User: How does a nanobody grip a surface where greasy side chains lie among glutamates and backbone groups that need polar partners? The target is a GIY-YIG domain-containing protein from a Puniceicoccaceae bacterium.

Target: MSSYSQSGTWSVYIIRCADSTLYTGISTNVTRRFEEHTSSSPRSAKYLRGRTPLELIYAKEIGTQSEATIEERRIKALTKAQKLNLVAELS

Starting nanobody: QVQLVESGGGLVQAGGSLRLSCAASGFTKRFYAMYWYRQAPGKEREWVAAIIVGTGIKEYADSVKGRFTISRDNAKNTVYLQMNSLKPEDTAVYYCYVNEGGRYWGQGTQVTVSA

The two are predicted to dock like this:
């Protein structure tokens, strides 16, 4: 076996930082990942440290890790305005 | 500004059921993570379940999977924890917690499961 199957379904998410910048990530457990980001956890993303409070503004179930990685890259390439439009379409 | 009020705790026999409620107010956003945590006497507070409001994404701790169900009433901004097949080890104070522009905890509701 060349790789281990990931349990659960991968989701993409967007966090708004206190300085209004947007951070995109993927996870099989967005609620736990978001809490790691908001805490002093060593697992939190370096970019997000010191940018609290954080706000989860978008989350969407995607599927496989490969599919979520592709969607993550697509979203990261969007402008801030385009990301906020994505958030608005879900509401 | 955010306010959380838990209810539905009580005394129940092992194998029984309870439904906890977390009524939330003061939110301005449609998408936020809402969690249930619990703390037994002498133990650390532990995560139980979570829902991302505005989506269908739900997550559970392994110890409660298949027995507990988190849900939301779309009309009332209220999150529920349906607890079935309760065990004495589920005895704890259950807290509602939200992470939306800040961290907000409810006061907790006691659940006691007798043998």
């Amino acid at each position: 076996m060349s790789s281990y199957s990931q349990s659960g379904t991968w989701s993409v998410y967007i966090i708004r930082c206190a300085d209004s910048t947007l951070y995109t990530g993927i996870s099989t457990n967005v609620t736990r990942r978001f809490e790691e980001h908001t805490s002093s956890s060593p697992r939190s993303a370096k970019y997000l440290r010191g940018r609290t409070p954080l706000e989860l503004i978008y989350a969407k179930e995607i599927g496989t890790q490969s599919e979520a990685t592709i969607e993550e890259r697509r979203i990261k390439a969007l402008t801030k305005a385009q990301k906020l439009n994505l958030v608005a379409e879900l509401s | 500004q955010v306010q959380l009020v838990e209810s539905g705790g009580g005394l129940v026999q092992a194998g029984g059921s309870l439904r906890l409620s977390c009524a939330a107010s003061g939110f301005t956003k449609r998408f936020y993570a809402m969690y249930w945590y619990r703390q037994a006497p002498g133990k650390e507070r532990e995560w139980v379940a979570a829902i991302i409001v505005g989506t269908g994404i739900k997550e559970y701790a392994d110890s409660v999977k298949g027995r507990f169900t988190i849900s939301r009433d779309n009309a009332k901004n209220t999150v529920y924890l349906q607890m079935n097949s309760l065990k004495p080890e589920d005895t704890a104070v259950y807290y509602c917690y939200v992470n939306e522009g800040g961290r907000y905890w409810g006061q907790g509701t006691q659940v006691t499961v007798s043998a």

Advisor: It has to pack against the nonpolar patches without stranding the polar groups. Every structure here, and every gain, loss or tie, is a computational estimate rather than a measurement. Numbering is sequential along each chain, not an antibody scheme.

User: The first mutant combines Tyr35Met, Tyr97His and Gly101Ile. Tyr35 hydrogen-bonds to the target's Thr31 backbone, Tyr97 to its Glu35, and Gly101 grazes its Pro53.

Advisor: Predicted binding is weaker, with no reliable pose. Losing two hydroxyls may matter, but the mutations cannot be separated.

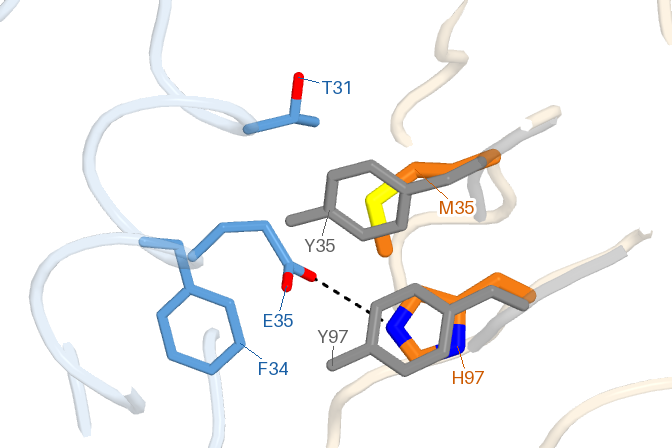
Tyr35Met and Tyr97His by target Thr31 and Glu35, with old side chains gray, new ones orange and target residues blue. In every panel, a dashed line is a polar contact in that particular model; the text goes by what most predictions agree on, which may be fewer bonds.

User: What about Lys29Asn, Tyr35Gly and Gly101Ala? Lys29, in CDR1, salt-bridges the target's Glu55 but lies near its Arg16.

Advisor: This is a poorer predicted binder, its placement uncertain. Removing the Tyr35 ring plausibly leaves a gap.

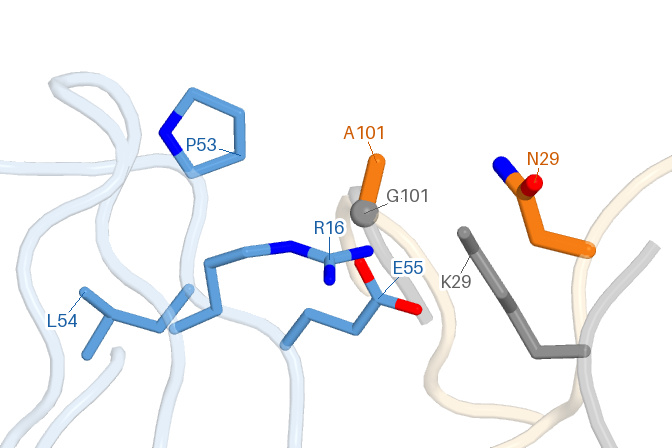
Gly101Ala and Lys29Asn, overlaid on the earlier pose, near target Arg16 and Glu55.

User: And Phe31Leu alone? This CDR1 ring rests against the target's Ile57 and Leu90.

Advisor: It is expected to be a weaker binder, and no dependable pose emerges. Leucine may cover that nonpolar patch less fully.

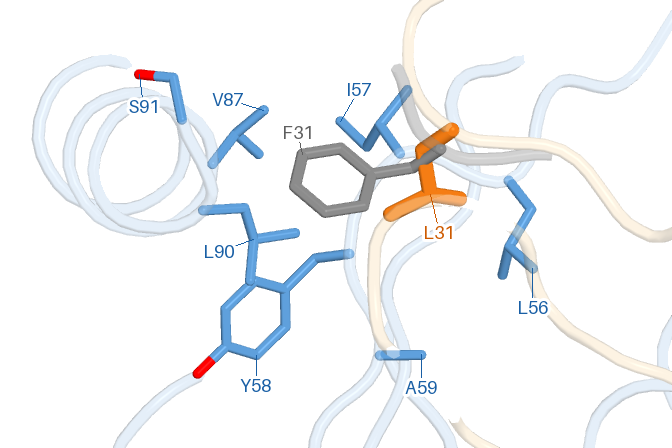
Phe31Leu near target Ile57 and Leu90.

User: Next come Ala33Gln, Ile57Phe and Glu100Ser. Ala33 brushes the target's Leu56, the binder's Ile57 meets Ala59 and Lys60, and Glu100 sits near Glu55.

Advisor: Predicted binding is much stronger, making this the incumbent. Gln33 hydrogen-bonds to the target's Leu56 backbone, while Phe57, in CDR2, additionally reaches Ser11 and Val30. Ser100 makes no lasting contact but removes a likely repulsion. Any of the three could contribute.

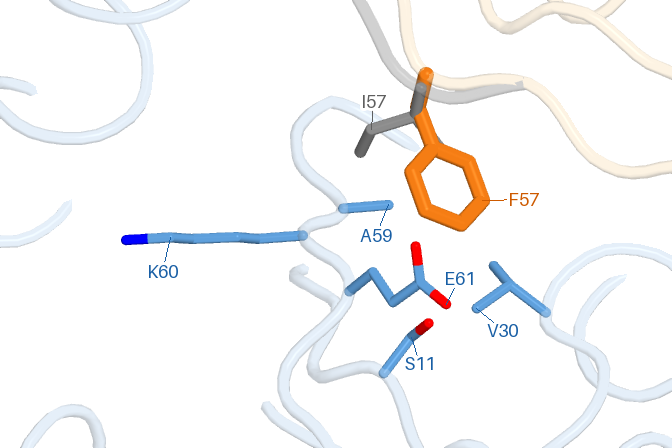
Ile57Phe, with the old binder overlaid on the new pose, near target Ser11, Val30, Ala59 and Lys60.

User: Suppose Phe57Ile alone takes that ring off those four target residues.

Advisor: The mutant is a far poorer predicted binder, without a credible pose. This isolates Phe57 as important, probably because a broad ring spans more surface than isoleucine.

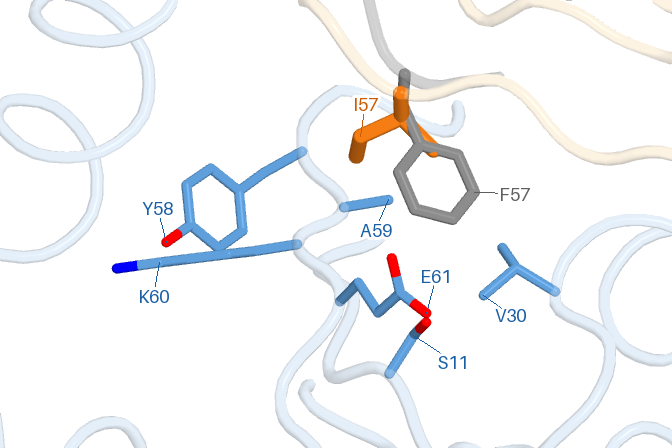
Phe57Ile, overlaid on the earlier pose, near target Val30 and Ala59.

User: What of Arg103Tyr in CDR3? The arginine salt-bridges the target's Glu35 and hydrogen-bonds to its Thr38.

Advisor: Predicted binding is weaker. Tyr103 finds no steady partner, and the binder's Tyr97 loses Glu35, although its Tyr37 picks that residue up. The helix there seems to favor a positive hydrogen-bond donor.

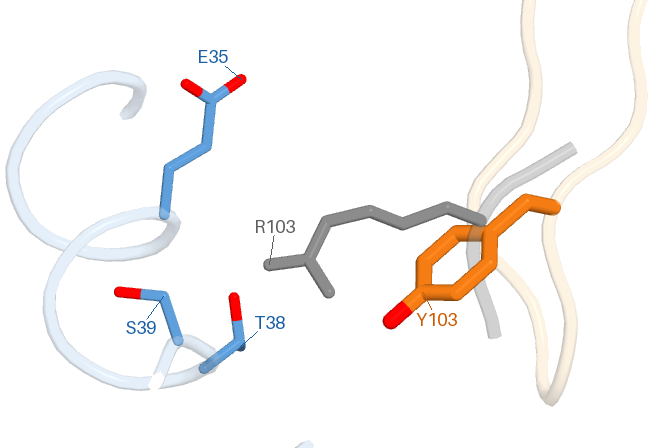
Arg103Tyr near target Glu35 and Thr38.

User: And Ile52Leu, where CDR2 leans on the target's Leu56?

Advisor: This is a better predicted binder and becomes the incumbent. Leu52 keeps that contact and adds the target's Tyr58, perhaps because its branch sits farther out.

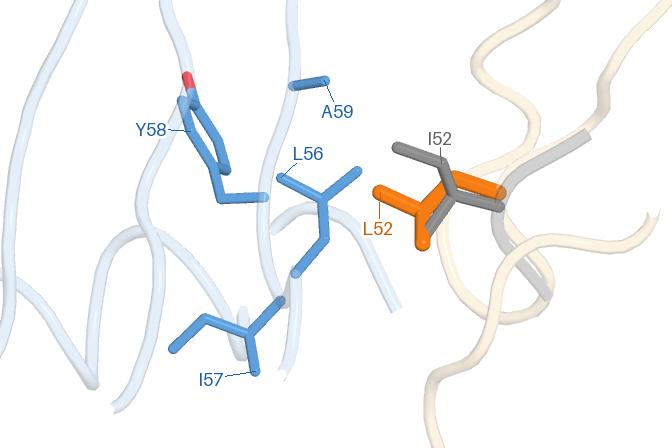
Ile52Leu near target Leu56 and Tyr58.

User: Now take Phe31Ile, Gln33Val and Phe57Ile. Phe31 touches the target's Ile57 and Val87, Gln33 its Leu56, and Phe57 its patch around Ala59.

Advisor: Predicted binding is much weaker, and the pose is unresolved. Given the earlier single mutation, losing Phe57 could be enough.

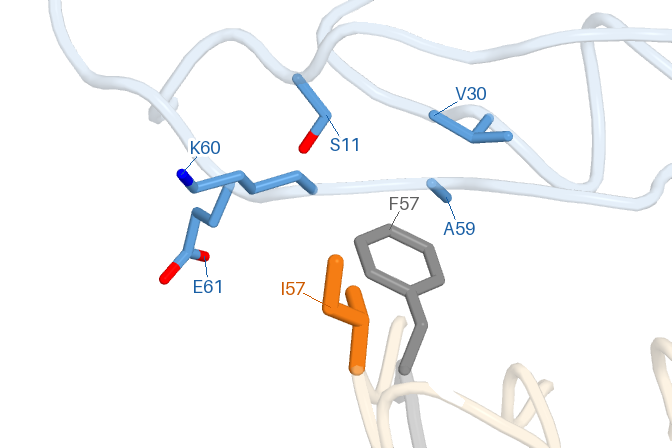
Phe57Ile near target Val30, Ala59 and Lys60.

User: Val53, in CDR2, has no regular target contact. What does Val53Thr do?

Advisor: Predicted binding is essentially unchanged, so the incumbent stays. Threonine is similar in size and likewise holds no contact.

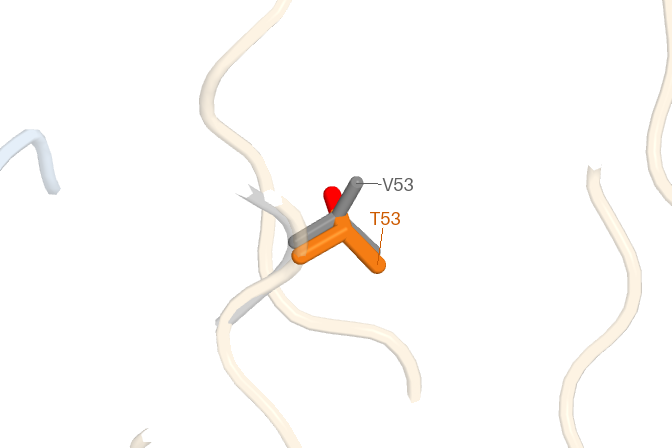
Val53Thr, with no target residue close enough to draw.

User: How about Phe57Ala, Asn99Leu and Gly101Pro? Besides Phe57's patch, these involve Asn99's hydrogen bonds to the target's Glu35 and Thr38, and Gly101's slight touch on Pro53.

Advisor: The mutant is expected to be a much weaker binder, with no trustworthy pose. The ring and the amide both disappear, and proline may strain CDR3.

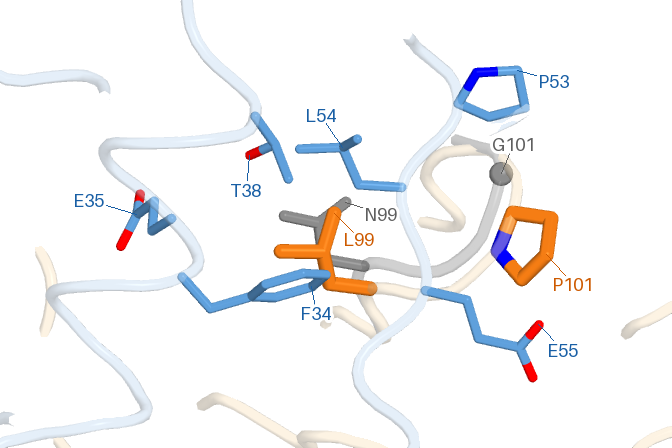
Asn99Leu and Gly101Pro near target Glu35, Thr38 and Pro53.

User: Consider Lys29Ser, Leu52Ile and Val53Thr. Lys29 now only skims the target's Glu55, Leu52 meets Leu56 and Tyr58, and Val53 is free.

Advisor: Predicted binding is stronger, and all three carry forward into the new incumbent. Ser29 has no steady contact, Ile52 keeps only Leu56, and Thr53 grazes the target's Ile57. The binder's Tyr32 gains the target's Glu55 and Ile57, while Phe31 and Gln33 lose packing. CDR1 may be resettling, but no single mutation can be credited.

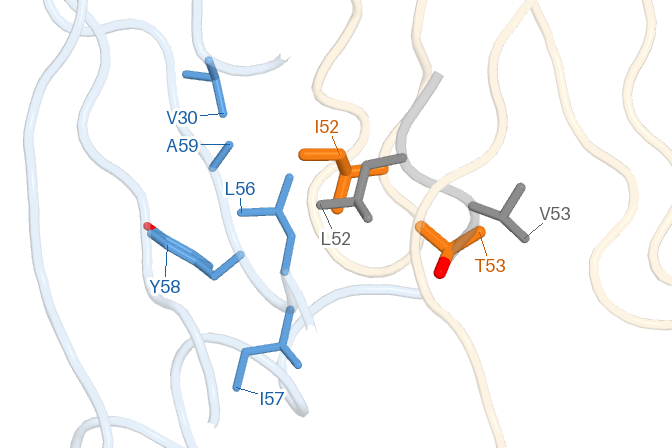
Leu52Ile and Val53Thr near target Leu56, Ile57 and Tyr58.

User: Then Phe57Gln, Ser100Asp and Arg103His? Phe57 now also reaches the target's Glu61, Ser100 hydrogen-bonds to Glu55, and Arg103 holds Glu35 and Thr38.

Advisor: That is a far poorer predicted binder, with no settled pose. Ring packing and the salt bridge are probably lost, and aspartate may repel Glu55.

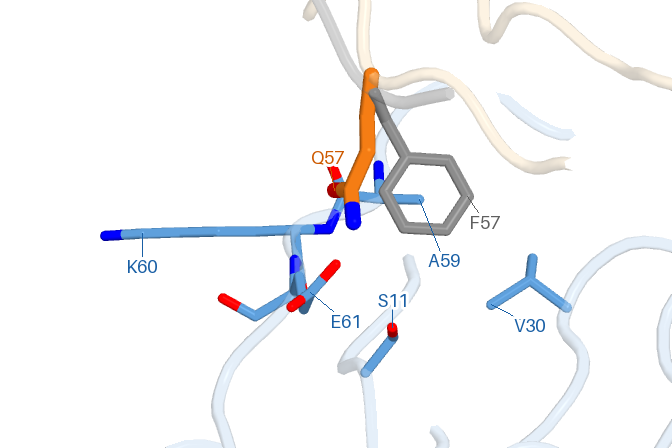
Phe57Gln, overlaid on the earlier pose, near target Val30, Ala59 and Glu61.

User: What about Gln33Val, Phe57Ile and Ser100Lys? Gln33 barely reaches the target's Leu56, while Phe57 and Ser100 hold the contacts just described.

Advisor: Predicted binding is much weaker, and the nanobody shifts. Val33 meets the target's Thr31 and Lys100 salt-bridges Glu55, but the binder's Ile57 keeps only Glu61. The new ion pair apparently cannot offset the lost packing.

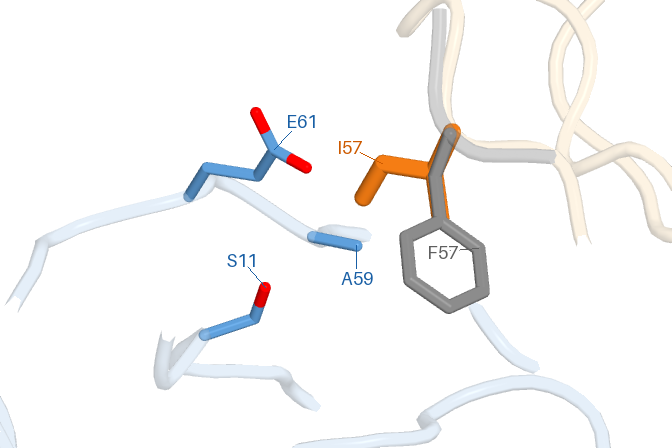
Phe57Ile, with the old binder overlaid on the new pose, near target Ser11, Ala59 and Glu61.

User: And Gly54Asn, Tyr97Phe and Ser100Ile? Gly54 lightly touches the target's Val87 and Leu90; Tyr97 bonds to Glu35, and Ser100 to Glu55.

Advisor: This is expected to be a far weaker binder, of uncertain orientation. Two glutamates lose hydroxyl partners, and asparagine may crowd the interface.

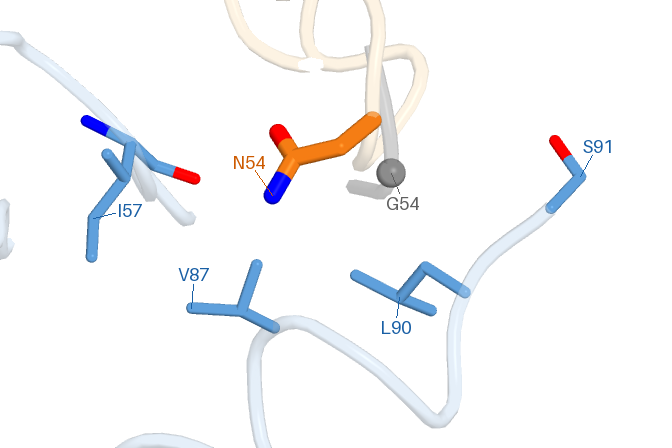
Gly54Asn, overlaid on the earlier pose, near target Val87 and Leu90.

User: What happens with Tyr32Val, Glu59Lys and Ser100Asn? Tyr32 lies on the target's Glu55, Ile57 and Val87, Glu59 hydrogen-bonds to Val30 and Thr31, and Ser100 to Glu55.

Advisor: Predicted binding is far weaker, with no convincing pose. Valine offers less surface, and lysine cannot accept hydrogen bonds from backbone amides, so either may contribute.

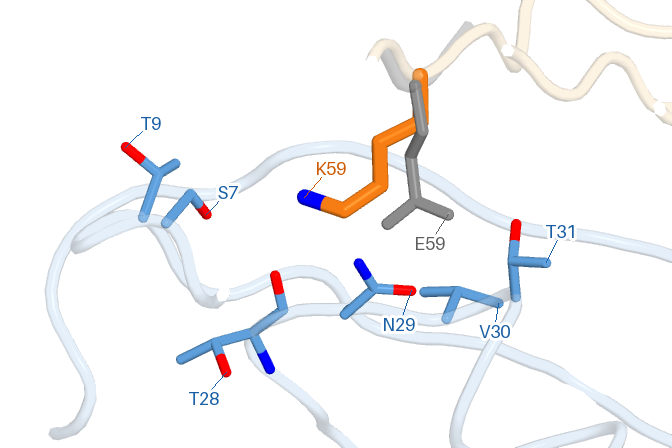
Glu59Lys, overlaid on the earlier pose, near target Asn29, Val30 and Thr31.

User: And Tyr32Glu, Phe57Thr and Tyr97Phe, whose original rings sit by the target's Glu55, Ala59 and Glu35 respectively?

Advisor: It is a much poorer predicted binder, and its placement is unreliable. Two rings and Tyr97's hydroxyl go, while Glu32 may repel Glu55.

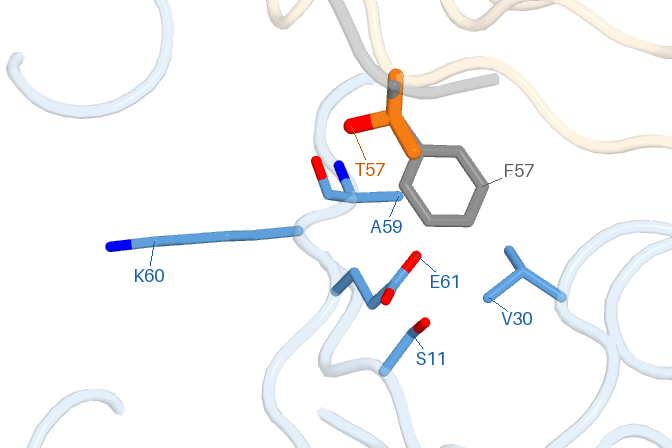
Phe57Thr, overlaid on the earlier pose, near target Val30, Ala59 and Lys60.

User: Which design comes out best, and what does this target want?

Advisor: The incumbent, carrying Lys29Ser, Ala33Gln, Val53Thr, Ile57Phe and Glu100Ser, is a far better predicted binder than the start, with a confidently modelled interface.

Final nanobody: QVQLVESGGGLVQAGGSLRLSCAASGFTSRFYQMYWYRQAPGKEREWVAAIITGTGFKEYADSVKGRFTISRDNAKNTVYLQMNSLKPEDTAVYYCYVNSGGRYWGQGTQVTVSA

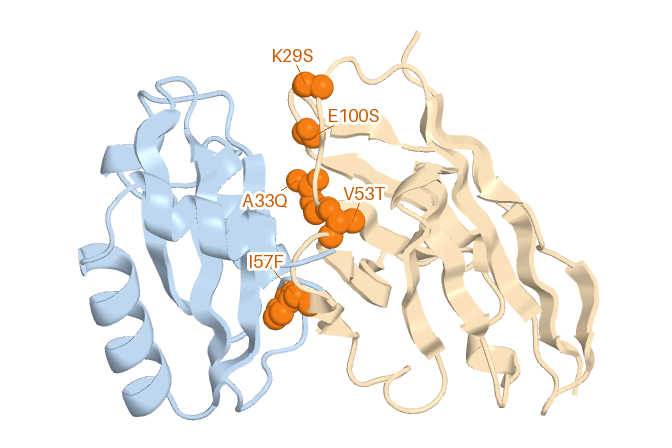
The final complex, target pale blue and binder pale orange, with side chains that differ from the start as orange spheres.

The predictions most clearly favor phenylalanine at binder position 57, across the target's Ser11, Val30 and Ala59 to Glu61, and arginine at 103, against its Glu35 and Thr38. Binder position 52 suits leucine or isoleucine beside the target's Leu56.

Other preferences rest on modelled contacts and combined mutations. The binder's Tyr97 and Asn99 hydrogen-bond to the target's Glu35, and its small, neutral Ser100 to Glu55. Its Tyr32 covers the target's Ile57 and Val87, while its Tyr35 and Glu59 meet Thr31. The predictions disfavor shrinking the contacting rings, stripping hydrogen-bond donors from CDR3, or placing acids beside the target's Glu55.